Designing an antibody Fv against Cmr5

The target is Cmr5, a type III-B CRISPR-associated protein from Paenibacillaceae. All structures and outcomes here are computed, and none was measured in the lab.

Target sequence: MISSEKRYAQAAYSSMTDGFDPKDAAVFGTICHQFPSMVRLNGLRLTAIFYDAKASASDSSVRSKAYSRYCKYMEQALELQGVRLSEFVNSPACDSIRYRLLSRQALAASIWFKRYAEAILKVDAEAQEVDA

Starting Fv: VH: EVQLQESGPSLVKPSQTLSLTCSVTGDTVTRDYWSWIRKFPGNKLEYMGYIDFDGDVNYHPSLKSRISITRDTSKNQHYLQLSSVTTEDTATYYCANRNGTYWGEGTLVTVSA VL: DIVLTQSPATLSVTPGDSVSLSCRASQSVSGLLHWYQQKSHESPRLLIKYALELLSGIPSRFSGSGSGTDFTLSINSVETEDFGMYFCQQVKKWPYTFGGGTKLEIK

Co-folded model of the target and the binder:
């Protein structure tokens, strides 16, 4: 058994090392910095919808690929590998108690993604301050 | 609409490799997972494994030494290989997506000497 | 692995009866449980996802309830087309597992 923090760290690390294309580093790192800010401003539900919509864009861009990858490993960190985060948070199975817990967990996990984006990908938060 | 179709031999001899193809047509979700599931005689279902949009696989632990799931994205096909089969691998084999909203018709594979 | 125990194994009813099918998990699956129907010579059909959410196109006589470890699929006023096998599936923890099934048959 592993702690929640270890699970978050493992998911974040894998997102940047397992089959990761170094050309995607700038875009992926930006997405890592964006997530916790968006959750704080708009809540988890809207953030999950936004990330999933960007991931599902039909342009097959570096950006849509990066959003898909972030969703995958965030879902892994949250023990939601069998489901899509955007679907679960909007489902009746995600009541207010579960939603609050999941939001705290998502924020905690997102900090590991930020830290590894800085340490592994060398993507600095200062360069990505421009709001979407 | 999305359609899935399994294809491959219906009879395989013990110790051989079972090889199946899943052909996918229609609009697919870019980040879906593609799964192989089998139904044994007696109505027991087993989730064998899946391959995701990154090409990463996850296999049922009891099958890990014998199973391979691969894909060819240019053909929209996913493949199951199960090596060293025995009569206990006789089952109806299905391909499906992650959410279970799309299933193939299934193909019965009999392992018999 | 998370074991899903479905009961009863067989349920014999007359069309018009209302029934409940049980699925019990060996540990909490946090609502990450789906229900499938499989009729003879057909592929499984997803009825309910996340324990409670009825899929589009599924008749409203079907409903799901439960959370944690105890889940129920209910069918109000069974119709002749409802006879067949019903399976629950958990997607909380790998490997994902299915219940042993409940056969709904005509009395």
């Amino acid at each position: 058994m592993i702690s929640s923090e270890k699970r978050y760290a493992q998911a974040a690390y894998s997102s940047m090392t397992d089959g990761f294309d170094p050309k995607d580093a700038a875009v992926f790192g930006t997405i890592c910095h964006q997530f916790p800010s968006m959750v704080r401003l708009n809540g988890l539900r809207l953030t999950a919808i936004f990330y999933d919509a960007k991931a599902s864009a039909s342009d097959s861009s570096v950006r849509s690929k990066a959003y898909s990858r972030y969703c995958k490993y965030m879902e892994q960190a949250l023990e939601l590998q069998g489901v899509r985060l955007s679907e679960f948070v909007n489902s009746p199975a995600c009541d207010s108690i579960r939603y609050r817990l999941l939001s705290r967990q998502a924020l905690a996990a997102s900090i590991w993604f930020k830290r590894y984006a800085e340490a592994i990908l060398k993507v600095d938060a200062e360069a990505q301050e421009v709001d979407a | 609409e999305v359609q899935l179709q399994e294809s491959g031999p219906s009879l395989v001899k013990p110790s051989q490799t079972l090889s199946l193809t899943c052909s996918v047509t229609g609009d697919t979700v870019t980040r879906d997972y593609w799964s192989w599931i089998r139904k044994f005689p007696g109505n027991k279902l087993e989730y064998m494994g899946y391959i995701d949009f990154d090409g990463d696989v996850n296999y049922h632990p009891s099958l890990k030494s014998r199973i391979s799931i691969t894909r060819d994205t240019s053909k929209n096909q996913h493949y199951l290989q199960l090596s060293s089969v025995t009569t206990e691998d006789t089952a109806t084999y299905y391909c499906a997506n992650r959410n279970g909203t799309y299933w193939g018709e299934g193909t019965l594979v009999t392992v018999s000497a | 692995d998370i074991v899903l125990t479905q009961s009863p194994a067989t349920l014999s009813v007359t069309p018009g009866d209302s029934v409940s099918l049980s699925c019990r998990a060996s540990q909490s699956v946090s609502g990450l449980l789906h229900w499938y129907q499989q009729k003879s010579h057909e592929s499984p059909r997803l009825l309910i996802k996340y324990a409670l959410e009825l899929l589009s196109g599924i008749p409203s006589r079907f409903s799901g309830s439960g959370s944690g470890t105890d889940f129920t699929l209910s069918i109000n006023s069974v119709e002749t087309e409802d006879f067949g096998m019903y399976f629950c599936q958990q997607v909380k923890k790998w490997p994902y597992t299915f219940g042993g099934g409940t056969k709904l048959e005509i009395k």

Numbering runs sequentially along each chain. Binder residues are marked heavy or light, and all others belong to the target.

The starting heavy chain meets a charged, largely helical surface. Heavy Asp52, Asp54 and Asp56 gather around target Lys72, heavy Phe53 rests against Ser68 and Lys72, and heavy Arg31 and Arg98 both pair with Glu75. The light chain covers the target's stretch from Glu79 to Pro92, with light Leu32 and Tyr50 on its hydrophobic side chains and light Lys49 paired with Glu87. Each design is made from, and compared with, the best so far, called the reference.

Design 1. What follows from heavy D54Q/light G31A? Heavy Asp54, in CDR-H2, forms salt bridges with target Arg69 and Lys72, while light Gly31, in CDR-L1, only grazes Ala93. Prediction: The design ranks worse and is dropped. Heavy Gln54 lies against Lys65 and Ser68 with neither bridge, and heavy Phe53 leaves Lys72. Light Ala31 makes only faint contact. The missing negative charge is the likelier cause, though the changes are not tested separately.

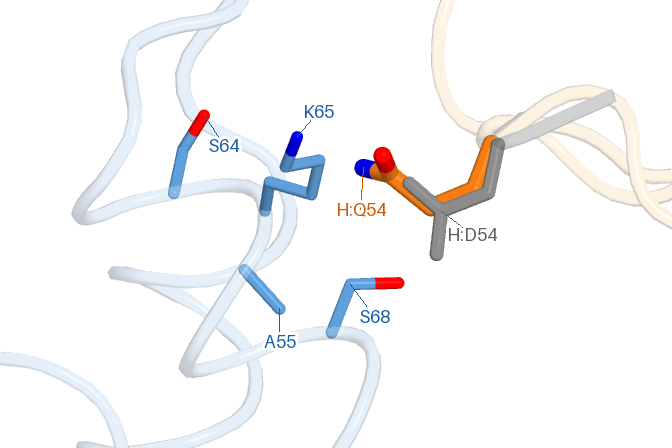
Heavy D54Q near target Lys65 and Ser68, with the old binder laid onto the new pose; the old side chain is gray, the new one orange and target residues blue. In every panel, a dashed line is a polar contact in that particular model; the text goes by what most predictions agree on, which may be fewer bonds.

Design 2. How do two leucines, heavy R31L/D54L, fare? Heavy Arg31, in CDR-H1, pairs with target Asp52 and Glu75 and touches Ser68, Cys71 and the similarly charged Arg84. Heavy Asp54 bridges Arg69 and Lys72. Prediction: The design ranks far worse, and no reliable binding arrangement emerges. Leucine can replace none of those salt bridges and probably suits this polar surface poorly.

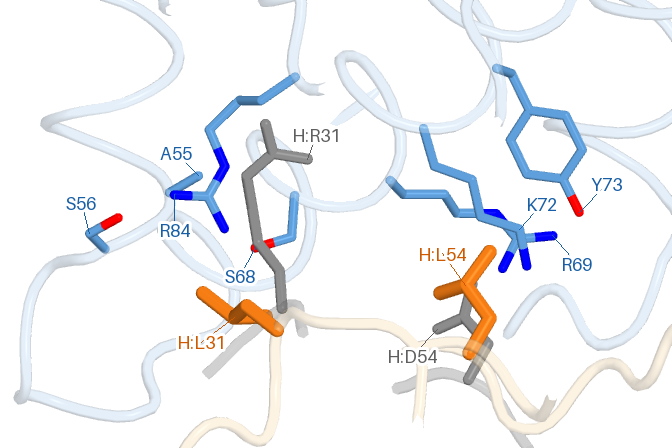
Heavy R31L/D54L laid onto the reference pose, near target Ser68, Arg69, Lys72 and Arg84.

Design 3. What does heavy R98W do? This CDR-H3 arginine pairs with target Glu75 and sits near the positive Arg84. Prediction: This single change is predicted to destabilize the complex greatly, leaving the Fv's placement uncertain. A rigid, bulky indole may not fit where a flexible, polar side chain does. The reference stays.

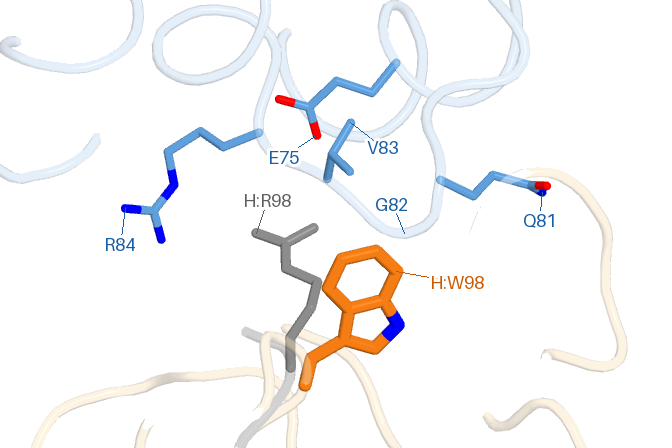
Heavy R98W laid onto the reference pose, beside target Glu75 and Gln81 to Arg84.

Design 4. Does light K49R matter? This framework lysine forms a salt bridge with target Glu87. Prediction: The ranking is essentially unchanged, and the lysine stays. Light Arg49 makes the same bridge, so either positive side chain appears to serve.

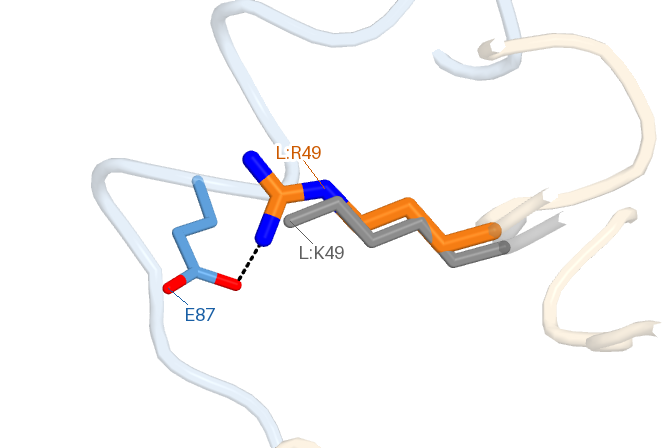
Light K49R beside target Glu87.

Design 5. What happens with light G31V? The glycine has no side chain and just brushes target Ala93. Prediction: The design ranks better and becomes the reference. Light Val31 packs against Phe88, Ala93 and target Arg98, plausibly filling space that glycine leaves empty and alanine hardly reaches. Light Leu52 also meets Ala93, and hydrogen bonds appear from light Glu53 to Ser91 and from heavy Arg98 to the Val83 backbone.

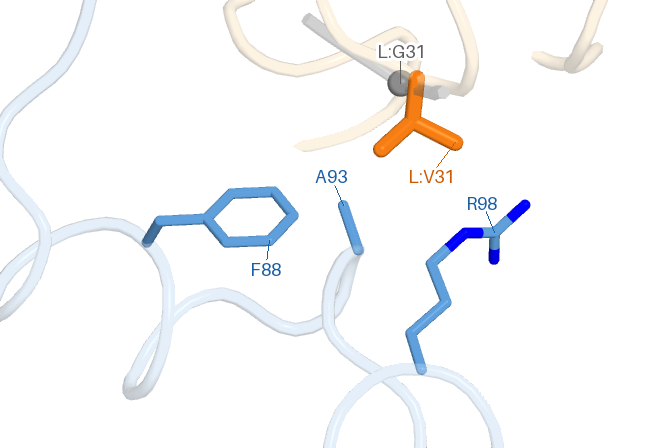
Light G31V with target Phe88, Ala93 and Arg98.

Design 6. Where does heavy R31I/D54K rank? In the current reference, heavy Arg31 hydrogen-bonds to the backbone of target Ala55, and heavy Asp54 still bridges Arg69 and Lys72. Prediction: It ranks far worse and is discarded. The Fv shifts, with heavy Ile31 on Ser56 and heavy Lys54 hydrogen-bonded to Ser64. The bridges from heavy Asp52 to Lys72 and heavy Arg98 to Glu75 also break. Repulsion between the new lysine and the basic patch could explain this, although the isoleucine may contribute.

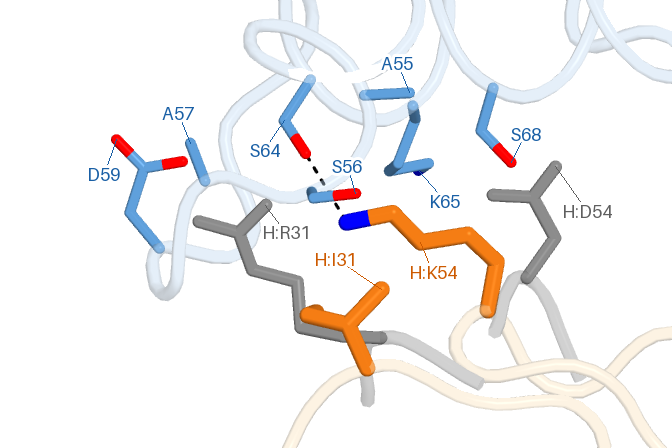
Heavy R31I/D54K near target Ser56, Ser64 and Lys65, with the old binder laid onto the new pose.

Design 7. What is the effect of heavy D54F/D56N? Both aspartates pair with target Lys72, and heavy Asp54 also pairs with Arg69. Prediction: A large destabilization is predicted, with no dependable pose, so both aspartates remain. Removing two negative charges probably leaves the basic patch poorly matched, and phenylalanine's bulk may add to the cost.

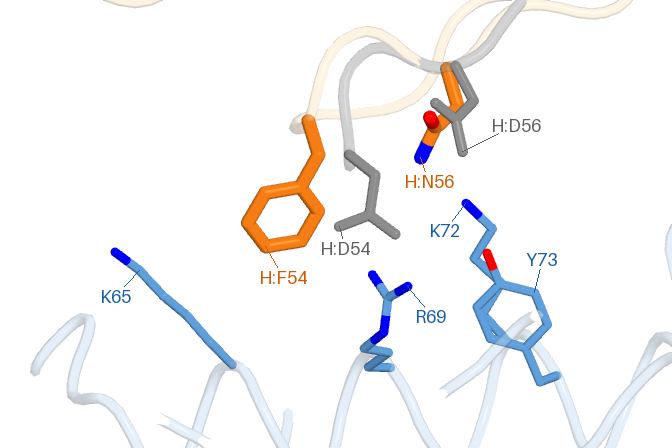
Heavy D54F/D56N laid onto the reference pose, near target Arg69 and Lys72.

Design 8. How does heavy R31L/N99Y compare? Heavy Arg31 bonds to the target's Ala55 backbone, and heavy Asn99, in CDR-H3, hydrogen-bonds to Glu87. Prediction: It ranks worse than the reference, which stands. Heavy Leu31 touches Lys65, heavy Tyr99 lies on Val83 and Arg84, and heavy Arg98 loses contact with Gly82. The new packing seems not to repay the lost hydrogen bonds, but neither change can be singled out.

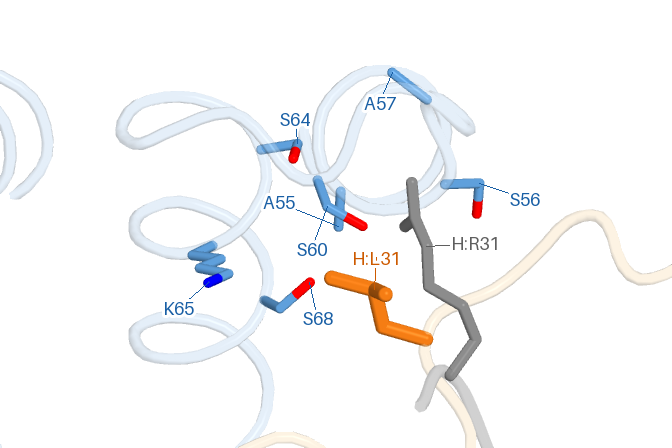
Heavy R31L among target Ala55, Ser56, Lys65 and Ser68.

Design 9. What comes of light S30D/L32F? In CDR-L1, light Ser30 only skims target Arg98, and light Leu32 contacts Leu80 and Phe88. Prediction: The pair is predicted to stabilize the complex and is carried forward. Light Asp30 forms a salt bridge with target Arg98, while light Phe32 spans Leu80, Val83 and Phe88. Light Tyr50 gains contact with Ala93, though light Lys92 loses its bridge to Glu79. The new charge pair, the fuller hydrophobic cover or both could be responsible.

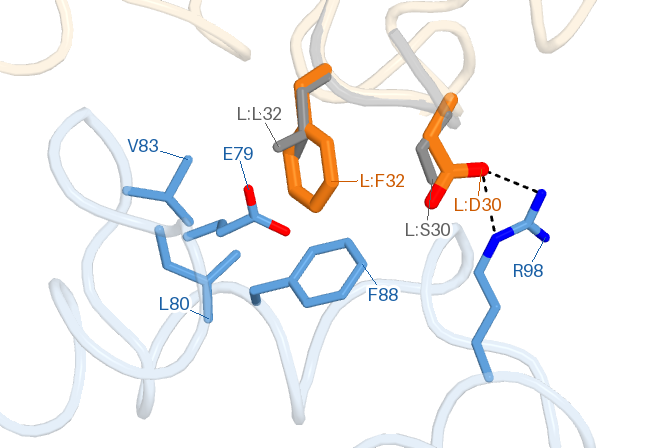
Light S30D/L32F with target Leu80, Val83, Phe88 and Arg98.

Design 10. What about heavy V29R/R31N? Heavy Val29, in CDR-H1, has no consistent target contact. Heavy Arg31 now pairs with target Asp52, touches Ala55 and lies close to the positive Arg84. Prediction: This design ranks better and takes over as the reference. Heavy Arg29 assumes the bridge to target Asp52 and packs against Arg84 despite their shared charge. Heavy Asn31 hydrogen-bonds to Ser68 and, through its backbone, to Arg84, which also gains a salt bridge from heavy Asp32. Moving the positive charge along the loop may let these partners match up better. Heavy Arg98 loses its Glu75 bridge, so that bridge alone is unlikely to explain design 3.

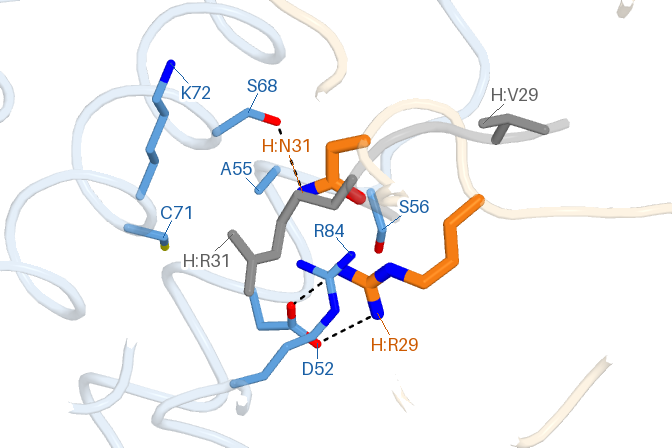
Heavy V29R/R31N with target Asp52, Ser68 and Arg84.

Design 11. What does heavy D56G/light Y50F do? Heavy Asp56 bridges target Lys72. Light Tyr50, in CDR-L2, hydrogen-bonds to Glu87 and packs against it and against Val83, Phe88, Ser91 and Ala93. Prediction: The two designs rank about level, and the reference is kept. Heavy Gly56 makes no lasting contact, while light Phe50 keeps the packing without the hydrogen bond. Unless the effects cancel, both lost interactions look dispensable, which points toward heavy position 54 as the main problem in design 7.

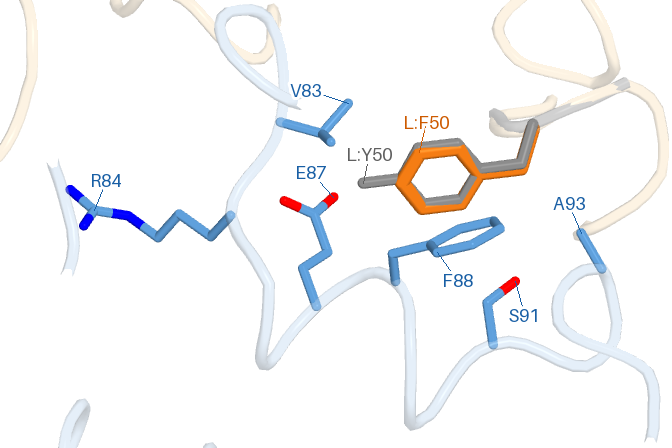
Light Y50F with target Val83, Glu87, Phe88, Ser91 and Ala93.

Design 12. How does light Y96R fare? This CDR-L3 tyrosine hydrogen-bonds to the backbone of target Gln81 and Gly82 and rests on Gly82. Prediction: The ranking hardly moves, and the change is not adopted. Light Arg96 keeps the bond and packing at Gly82, suggesting that neither the ring nor the Gln81 bond is needed.

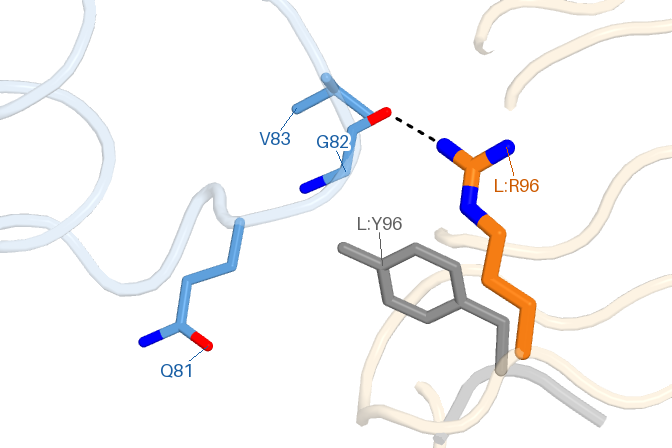
Light Y96R beside target Gln81, Gly82 and Val83.

Design 13. What results from heavy R29K/N31K? Heavy Arg29 pairs with target Asp52 and lies against Arg84, while heavy Asn31 bonds to Ser68 and Arg84. Prediction: The design ranks far worse and is set aside. Heavy Lys29 scarcely reaches Ser58, and heavy Lys31 turns to Ser64 and the backbone of Ala57 and Asp59. Heavy Phe53 leaves Lys72, and heavy Arg98 loses its bond to the Gln81 backbone. Keeping a positive charge at heavy 29 does not preserve the network here, perhaps because of lysine's different shape or the extra charge at heavy 31.

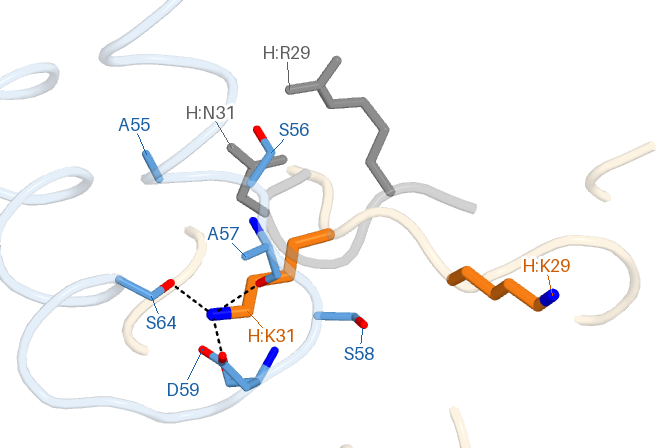
Heavy R29K/N31K near target Ala57, Ser58, Asp59 and Ser64, with the old binder laid onto the new pose.

Design 14. Where does heavy R29Y/light K49Q rank? Heavy Arg29 bridges target Asp52, and light Lys49 bridges and packs against Glu87. Prediction: It ranks worse, so the reference holds. Heavy Tyr29 rests on Ser56, light Gln49 hardly meets Glu87, and heavy Asn31 loses its backbone bond to Arg84. Heavy Arg98 regains Glu75, but again sits near Arg84. The two lost salt bridges probably account for the decline, in unknown shares.

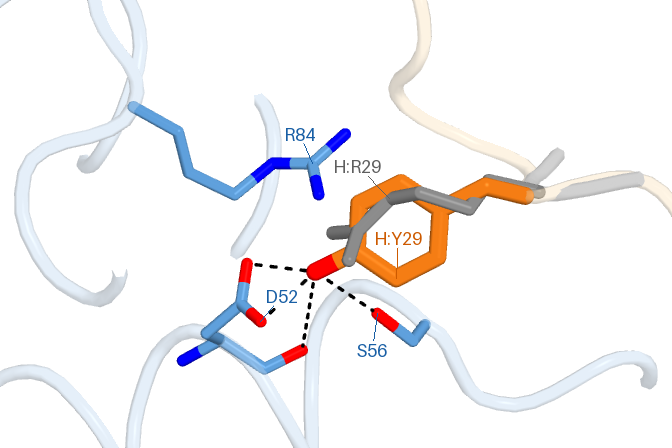
Heavy R29Y near target Asp52, Ser56 and Arg84.

Design 15. What is the effect of light Y96N? The tyrosine packs against target Gly82 and bonds to the backbone there and at Gln81. Prediction: Predicted stability is about the same, and the tyrosine stays. Light Asn96 has no persistent target contact, and heavy Arg98 loses its Gln81 bond. Together with design 12, this suggests that light position 96 contributes little.

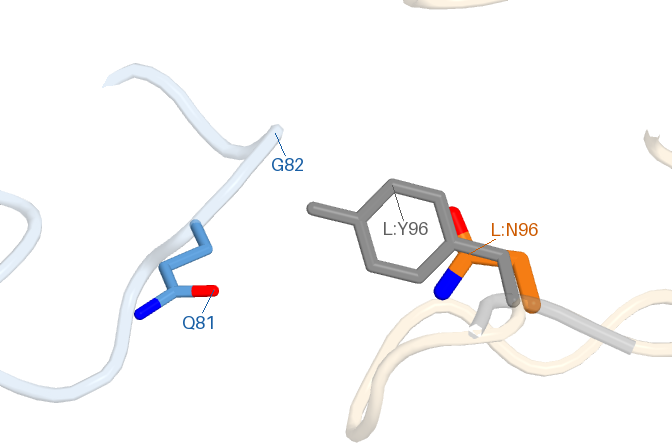
Light Y96N beside target Gln81 and Gly82.

The best overall is design 10, which carries heavy V29R/R31N and light S30D/G31V/L32F. It ranks far better than the start, and its interface is predicted with confidence.

Final Fv: VH: EVQLQESGPSLVKPSQTLSLTCSVTGDTRTNDYWSWIRKFPGNKLEYMGYIDFDGDVNYHPSLKSRISITRDTSKNQHYLQLSSVTTEDTATYYCANRNGTYWGEGTLVTVSA VL: DIVLTQSPATLSVTPGDSVSLSCRASQSVDVFLHWYQQKSHESPRLLIKYALELLSGIPSRFSGSGSGTDFTLSINSVETEDFGMYFCQQVKKWPYTFGGGTKLEIK

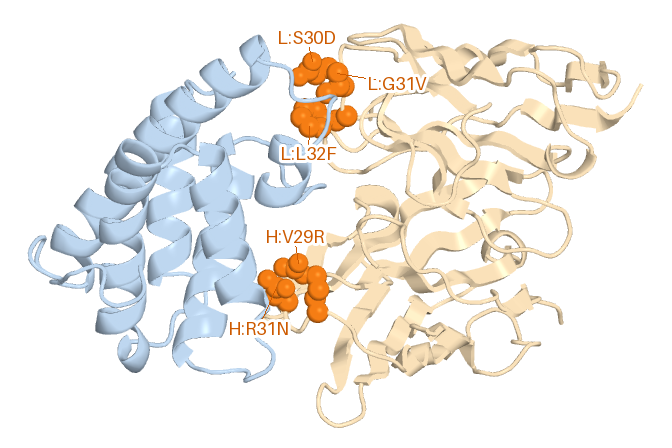
The whole final complex, with the target pale blue, the binder pale orange and side chains that differ from the start as orange spheres.

The predictions favor hydrophobic cover over target Leu80, Val83, Phe88 and Ala93. Valine at light 31 is the one gain traced to a single change. Phenylalanine at light 32 improves the ranking together with aspartate at light 30, which faces target Arg98. Either tyrosine or phenylalanine appears to serve at light 50, and lysine or arginine at light 49 opposite Glu87.

On the heavy chain, they favor matched charges and hydrogen bonds: aspartate at 54 facing target Arg69 and Lys72, arginine at 29 facing target Asp52, and asparagine at 31 between Ser68 and Arg84. Heavy 56 and light 96 seem tolerant. The predictions argue against tryptophan in place of heavy Arg98. Although these changes are tested only in pairs, they also disfavor removing the negative charge at heavy 54, placing leucine, isoleucine or lysine at heavy 31, and replacing heavy Arg29 with lysine or tyrosine.